# Side-chain replacements in a minibinder against a ubiquitin-like domain

The binder covers a face of several strands, together with neighboring loops, on a ubiquitin-like domain-containing protein from Didymodactylos carnosus. This surface mixes aromatic and aliphatic side chains with polar and acidic ones. The 65-residue binder lies against it with its second and third helices. All structures and outcomes here are computed predictions, and none has been measured.

Target sequence: MALVDTAVYFDYSIKMIQLRPSDKLFDIENTLKNDLEVDMNVHHIQFFDNRVGKYVNLDENYFNGANELLLWSKNAIIELQVVSQQEQQQQQQGIDIIF

Starting binder sequence: NEEIERLVEELKRKIRDPNDAAQLERHVKRYERERGKGKSIERYEKAFIEVLKFMLAAVERKLAQ

Backbone model:
Amino acid sequence: MALVDTAVYFDYSIKMIQLRPSDKLFDIENTLKNDLEVDMNVHHIQFFDNRVGKYVNLDENYFNGANELLLWSKNAIIELQVVSQQEQQQQQQGIDIIF
Amino acid sequence: NEEIERLVEELKRKIRDPNDAAQLERHVKRYERERGKGKSIERYEKAFIEVLKFMLAAVERKLAQ
Repeated sequence: MALVDTAVYFDYSIKMIQLRPSDKLFDIENTLKNDLEVDMNVHHIQFFDNRVGKYVNLDENYFNGANELLLWSKNAIIELQVVSQQEQQQQQQGIDIIF
Repeated sequence: NEEIERLVEELKRKIRDPNDAAQLERHVKRYERERGKGKSIERYEKAFIEVLKFMLAAVERKLAQ
């Protein structure tokens, strides 16, 4: 199975990671912990969902595998961003987060 | 940065899917905002070049299909 190319915005930077088509939220979180040293206790993952035209929070009920994220992105690569609780608070207040 | 400009131009020539064009535009807008802050962004630029190369490869795979 082909790997899924994924761009991750984190810490005012951008990185590429590779996901398996069957990867679920837990698998993606482990990849971010191991490859990007993300502390998932104080961060969460957002996905650019082209169906709604914005970043949305990923949770375990949102998708059943990274292959669905690629389909819903309708893009050549998946876009993720990693946000802290503080950044999420600012988004809920209508303040855009720019990495 | 000349490499970023070259990759963006090549992507613009090869992208046929308007969704991929919008994705590229979002990435370019983020990059332009970082440049506009007036501080060195050399690490961002290196990482962004890698992202652009992955995007180009993915676009080229779509063209080959």

Every replacement is in the binder, and each variant is built on and compared with the best design so far, initially the starting sequence.

(1) R26M ranks lower than the starting design. In helix 2, binder Arg26 rests against target Phe48 and forms a salt bridge with target Glu79. The variant has no reliably modelled pose, so the contacts of Met26 are unknown. Methionine keeps a long, flexible chain but has no charge, which suggests that the pairing with Glu79 matters.

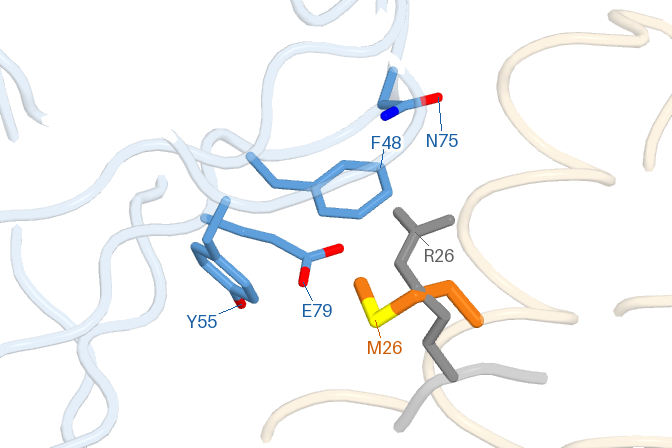
R26M near target Phe48, Tyr55, Asn75 and Glu79, with the old side chain in gray, the new one in orange and target residues in blue. In every panel, a dashed line is a polar contact in that particular model; the discussion ignores those that don't recur across predictions.

(2) R30I + E34F is strongly disfavored by the calculation. Both positions lie in helix 2, where Arg30 contacts target Tyr9 and hydrogen-bonds to target Tyr55 and Gln81, while Glu34 only grazes target Phe99. The model cannot place this variant with confidence. Isoleucine cannot supply the arginine's hydrogen bonds, a plausible cost, but the pair does not separate that loss from the removal of the glutamate.

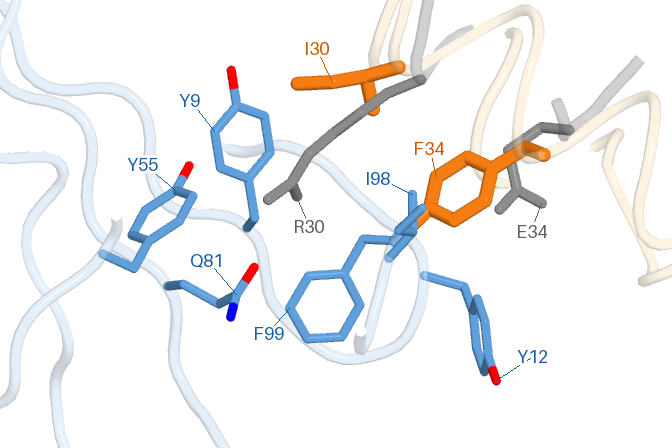
R30I + E34F with target Tyr9, Tyr55, Gln81 and Phe99.

(3) E34H + F54K is less likely to bind, by the model. Besides removing Glu34 from the fringe of the interface, it replaces Phe54 of helix 3, which lies against target Asp5 and Met16. No dependable pose emerges. Lysine might in principle pair with Asp5, but it offers Met16 a poorer nonpolar surface than a ring does. Either replacement could be responsible.

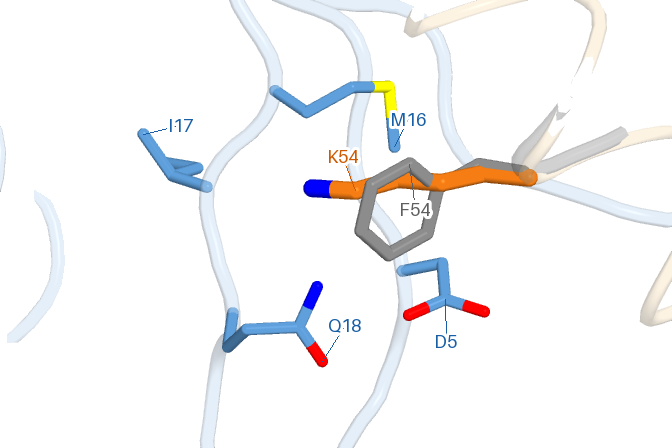
F54K, with the variant laid onto the earlier design's pose, near target Asp5, Met16 and Gln18.

(4) D17E + R26Q is inferior by the score. Binder Asp17, in a loop, makes only marginal contact with target Lys74, and glutamate preserves its charge. Glutamine at position 26 can donate hydrogen bonds but cannot form the salt bridge with target Glu79. The pose is uncertain and the effects are not separated, although the result agrees with R26M in suggesting a need for arginine.

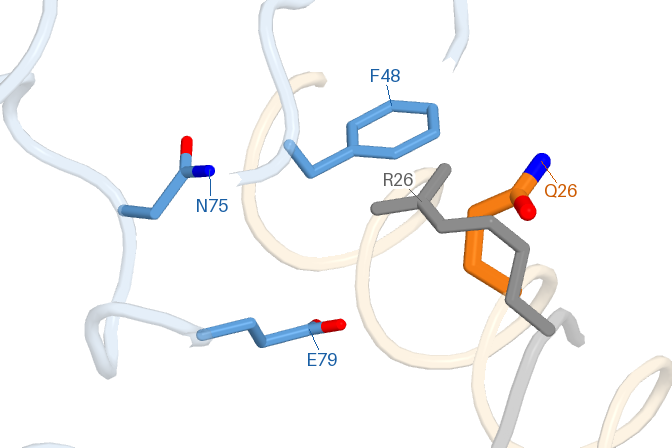
R26Q beside target Phe48, Asn75 and Glu79.

(5) R33D ranks about level with the starting design and is not kept. Arg33 of helix 2 leans on target Ile98, whereas the shorter Asp33 makes no consistent contact with the target. Since even a charge reversal is tolerated, the Ile98 contact appears to contribute little in this design.

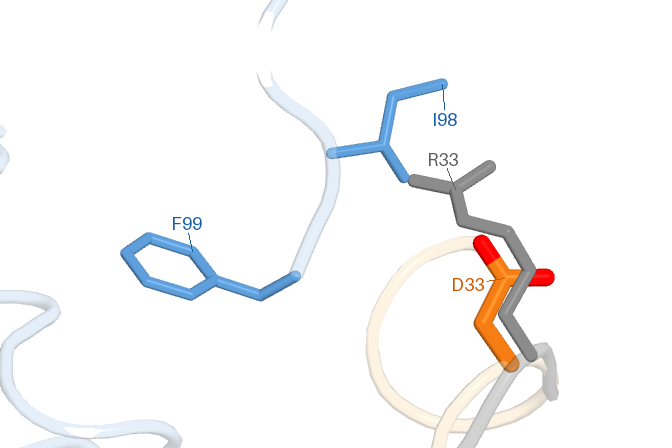
R33D near target Ile98 and Phe99.

(6) N19H + F48V leaves the score essentially unchanged. Asn19 of helix 2 hydrogen-bonds to target Asn50, while His19 instead lies against target Asn50 and Lys74. In helix 3, binder Phe48 and its valine replacement both only brush target Ile14. Binder Arg30 also loses its hydrogen bond to target Tyr55. The changes may be individually minor or may offset one another, and the starting design remains in place.

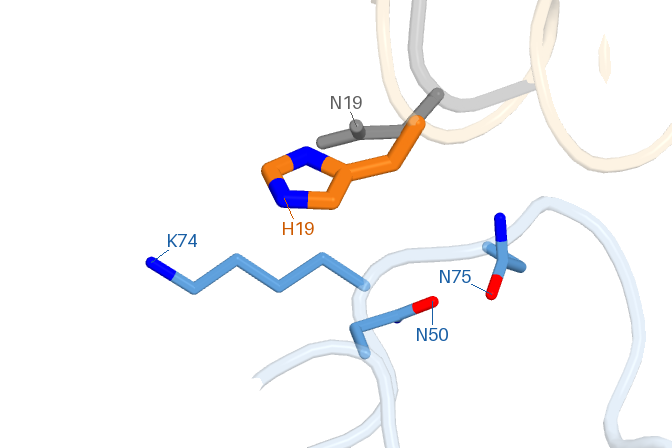
N19H with target Asn50, Lys74 and Asn75.

(7) H27I + M55F ranks far higher and becomes the best design so far. His27 of helix 2 contacts target Tyr9 and Glu79 and hydrogen-bonds to the tyrosine, whereas Ile27 hardly reaches either. In helix 3, Met55 lies against target Ile77, and Phe55 settles on target Ala76. Binder Glu34 and Lys37 also gain contact with target Tyr12.

Two hydrophobic replacements may seat the helices better against the target, but the direct contacts do not account for so large a gain, and neither replacement can be credited alone. Both are carried forward.

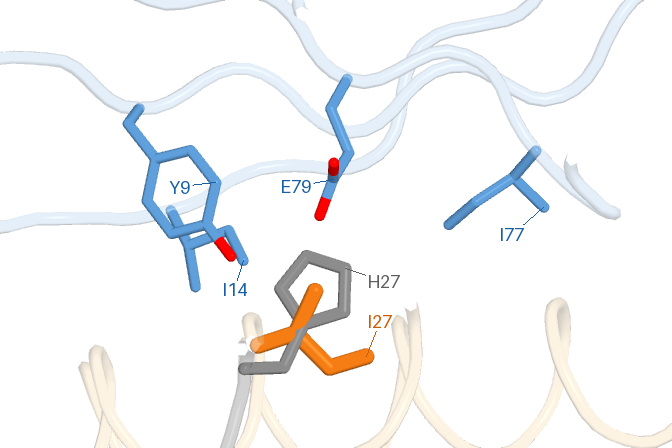
H27I among target Tyr9, Ile14, Ile77 and Glu79.

(8) D17N + R33W is expected to hurt binding. The loop residue at position 17 stays in slight contact with target Lys74 but loses its negative charge. In the best design so far, Arg33 lies against target Phe99 and hydrogen-bonds to its backbone, and Trp33 keeps only the packing. The cost could come from that lost bond or from weaker attraction to Lys74. The earlier tolerance of R33D, in a different background, cautions against blaming position 33 alone.

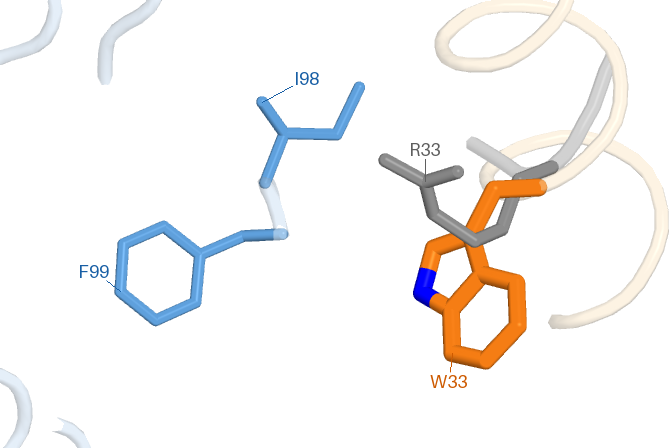
R33W next to target Ile98 and Phe99.

(9) Q23N is neither favored nor disfavored by the calculation. Gln23 of helix 2 fits against target Asn75, Ile77 and Glu79 and hydrogen-bonds to the backbone of Ala76 and Ile77. The shorter Asn23 retains only the Ile77 bond. Elsewhere, binder Lys62 gains a hydrogen bond to the backbone of target Lys74 and contact with Ala76, while binder Asn19 loses its packing against Lys74. An amide that still reaches the target backbone seems sufficient, perhaps helped by these shifts. Gln23 stays.

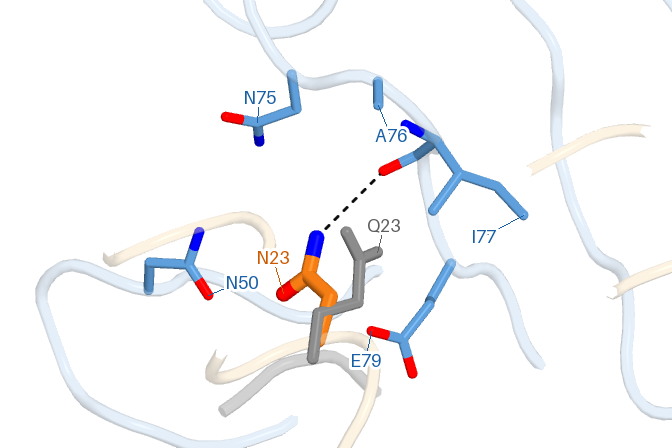
Q23N with target Asn75, Ala76, Ile77 and Glu79.

(10) R30M is far less likely to bind, by the model. Met30 preserves the arginine's contact with target Tyr9 and also lies against target Phe99, but the hydrogen bonds to target Tyr55 and Gln81 disappear. Binder Lys37 also loses its packing with target Tyr12, and binder Tyr44 with target Ile14. This single replacement implies that nonpolar contact cannot substitute for the arginine's polar tip, in keeping with the result for R30I + E34F.

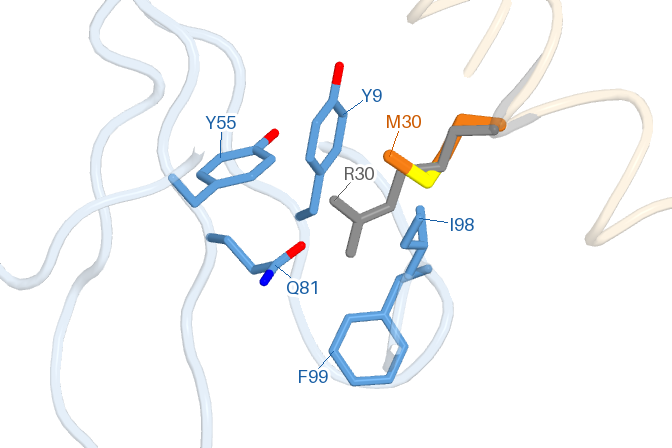
R30M among target Tyr9, Tyr55, Gln81 and Phe99.

(11) Q23K ranks far below the best design so far. It removes the amide that bonds to the backbone of target Ala76 and Ile77, and the model finds no convincing pose. Lysine might seem suited to nearby target Glu79. However, the tolerance of asparagine suggests that this site suits a neutral amide, which both donates and accepts hydrogen bonds, better than a longer, charged donor.

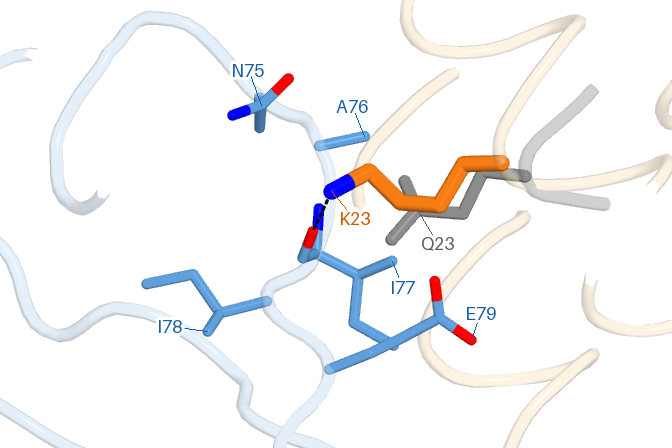
Q23K near target Asn75, Ala76, Ile77 and Glu79.

(12) R26Y is markedly inferior by the score. A tyrosine ring could in principle stack on target Phe48, as arginine can, but it cannot form the salt bridge with target Glu79. The variant's placement is unreliable. Methionine, glutamine and tyrosine all lack the positive charge, making its loss the simplest shared explanation, and the rigid ring may fit poorly as well.

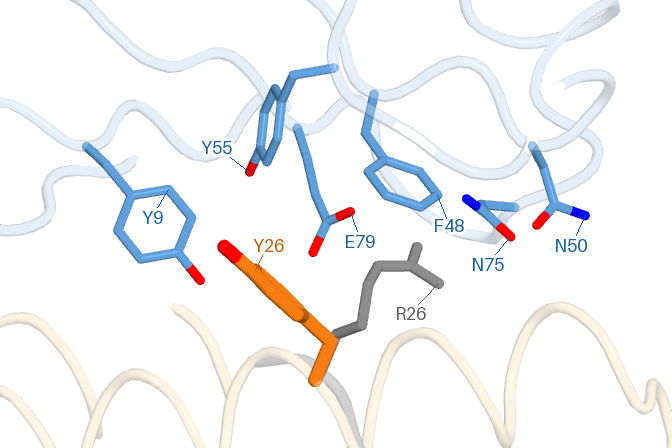
R26Y, with the variant laid onto the earlier design's pose, near target Tyr9, Phe48, Tyr55 and Glu79.

(13) K37W is favored by the calculation and is carried forward in the best design so far. Position 37 sits in the loop between helices 2 and 3, and both lysine and tryptophan lie against target Tyr12. The broad indole ring probably covers the tyrosine better than a thin, flexible chain does. Binder Val51 also trades contact with target Ile14 for contact with target Ala7, so a small adjustment of helix 3 may contribute.

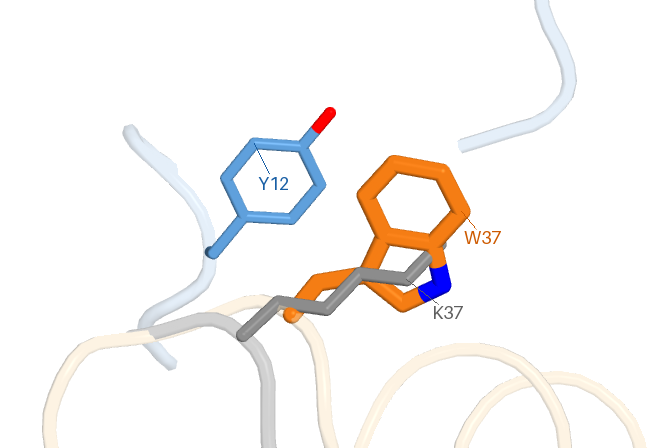
K37W against target Tyr12.

(14) E34Q is expected to hurt binding substantially. Gln34 keeps the glutamate's contact with target Phe99 and adds a hydrogen bond to that residue's backbone. Binder Arg26 also gains a hydrogen bond to target Asn75, and binder Glu50 comes to rest on target Met16. These added contacts do not explain the outcome. The main chemical difference is the lost negative charge, which might help position nearby basic side chains of the binder.

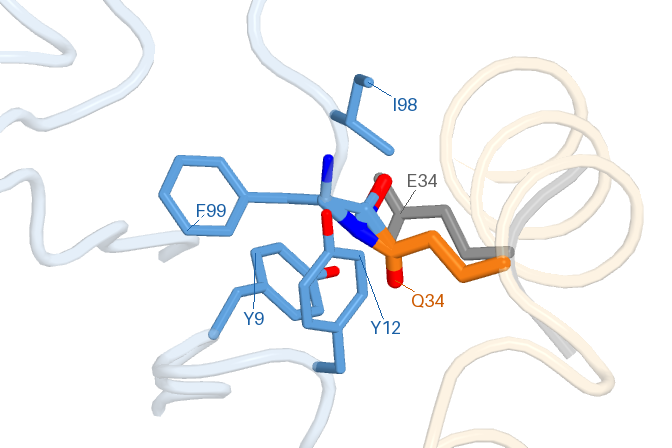
E34Q with target Tyr9, Tyr12, Ile98 and Phe99.

(15) N19F scores about the same as the best design so far and is not adopted. By this stage, Asn19 only skims target Lys74 and Asn75. Phe19 lies against target Asn50 and Lys74, and its backbone hydrogen-bonds to Asn50. The additional contact brings no predicted benefit, possibly because this polar loop surface offers a phenyl ring little hydrophobic area to bury.

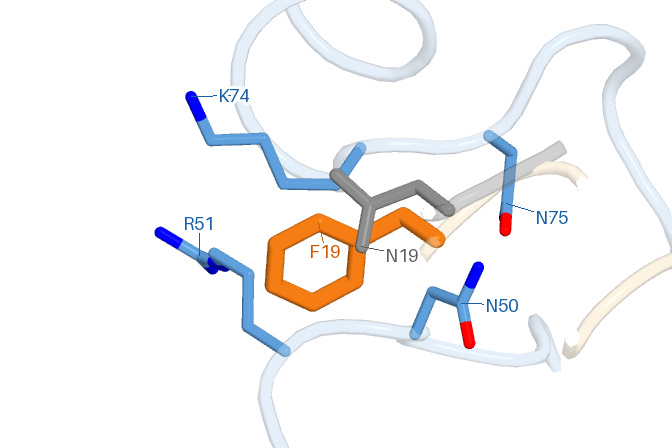
N19F beside target Asn50, Lys74 and Asn75.

(16) Y44D + F54W ranks lower. In helix 3, Tyr44 spans target Tyr12, Ser13 and Ile14, whereas Asp44 scarcely reaches the first two. Trp54 keeps the phenylalanine's contacts with target Asp5 and Met16 and extends to Gln18.

Elsewhere, binder Arg30 loses its bond to target Tyr55, binder Ala47 leaves target Ile14, binder Val51 shifts from target Ala7 back to Ile14, and binder Ile27 gains contact with target Glu79. Exchanging the broad Tyr44 ring for a small, charged group is a likely cost, but the effect of Trp54 is not isolated.

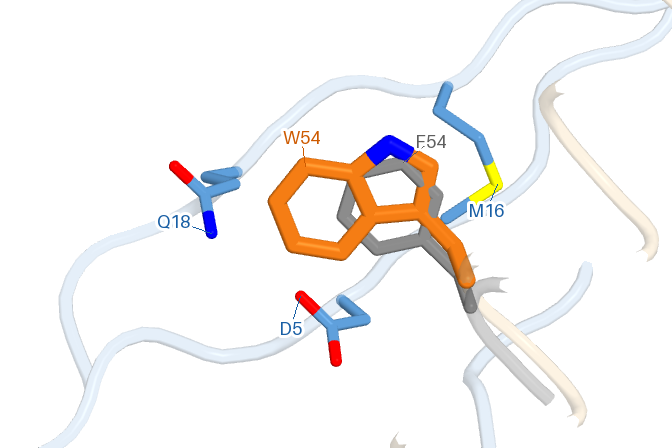
F54W with target Asp5, Met16 and Gln18.

(17) N19F + E34D makes no appreciable difference to the ranking and is not kept. Phe19 again lies against target Asn50 and Lys74, which asparagine contacts little or not at all. Asp34 contacts target Tyr12 in place of the glutamate's partner, Phe99. Since N19F alone is neutral, aspartate appears to be tolerated. The contrast with E34Q suggests that negative charge matters more here than side-chain length or the Phe99 contact.

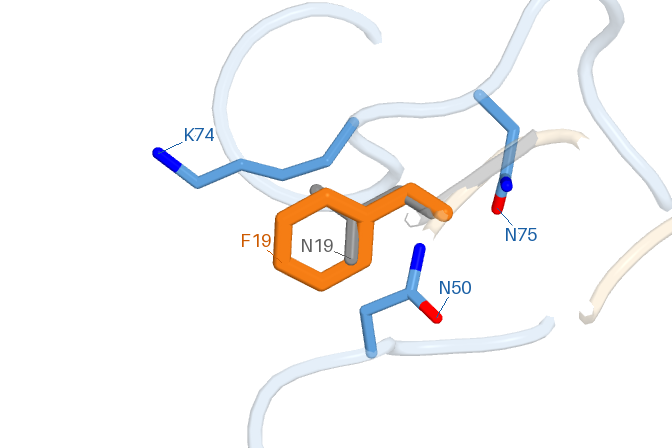
N19F near target Asn50, Lys74 and Asn75.

The best design overall is variant 13, which carries H27I + M55F + K37W. It ranks far higher than the starting design, and its interface is predicted with confidence.

Final binder sequence: NEEIERLVEELKRKIRDPNDAAQLERIVKRYERERGWGKSIERYEKAFIEVLKFFLAAVERKLAQ

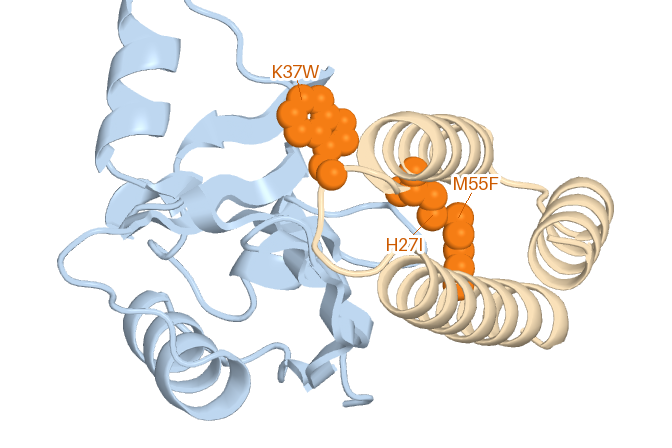
The whole final complex, with the target in pale blue, the binder in pale orange and the side chains that differ from the start as orange spheres.

Against this target, the predictions favor a polar core on binder helix 2. Arginine at position 26 pairs with target Glu79 and lies on target Phe48, while arginine at 30 hydrogen-bonds to target Tyr55 and Gln81. Position 23 suits an amide, glutamine or asparagine, that reaches the target backbone at Ile77. Position 34 appears to need an acidic residue, although its contacts do not show why.

Around this core, the predictions favor hydrophobic side chains: tryptophan at 37 against target Tyr12, and isoleucine at 27 together with phenylalanine at 55, the latter on target Ala76. Binder Tyr44, over target Tyr12 to Ile14, and binder Phe54, on target Asp5 and Met16, seem worth retaining, though each is replaced only as part of a pair. Binder Asp20 bonds to the backbone of target Ala76 and binder Arg61 pairs with target Asp5, but neither is tested. Position 19 accepts varied side chains without predicted gain.

The calculations disfavor uncharged substitutes for Arg26 or Arg30, lysine at 23 and glutamine at 34. Extra contacts alone do not make a design rank higher, particularly when they come at the cost of one of these charged groups.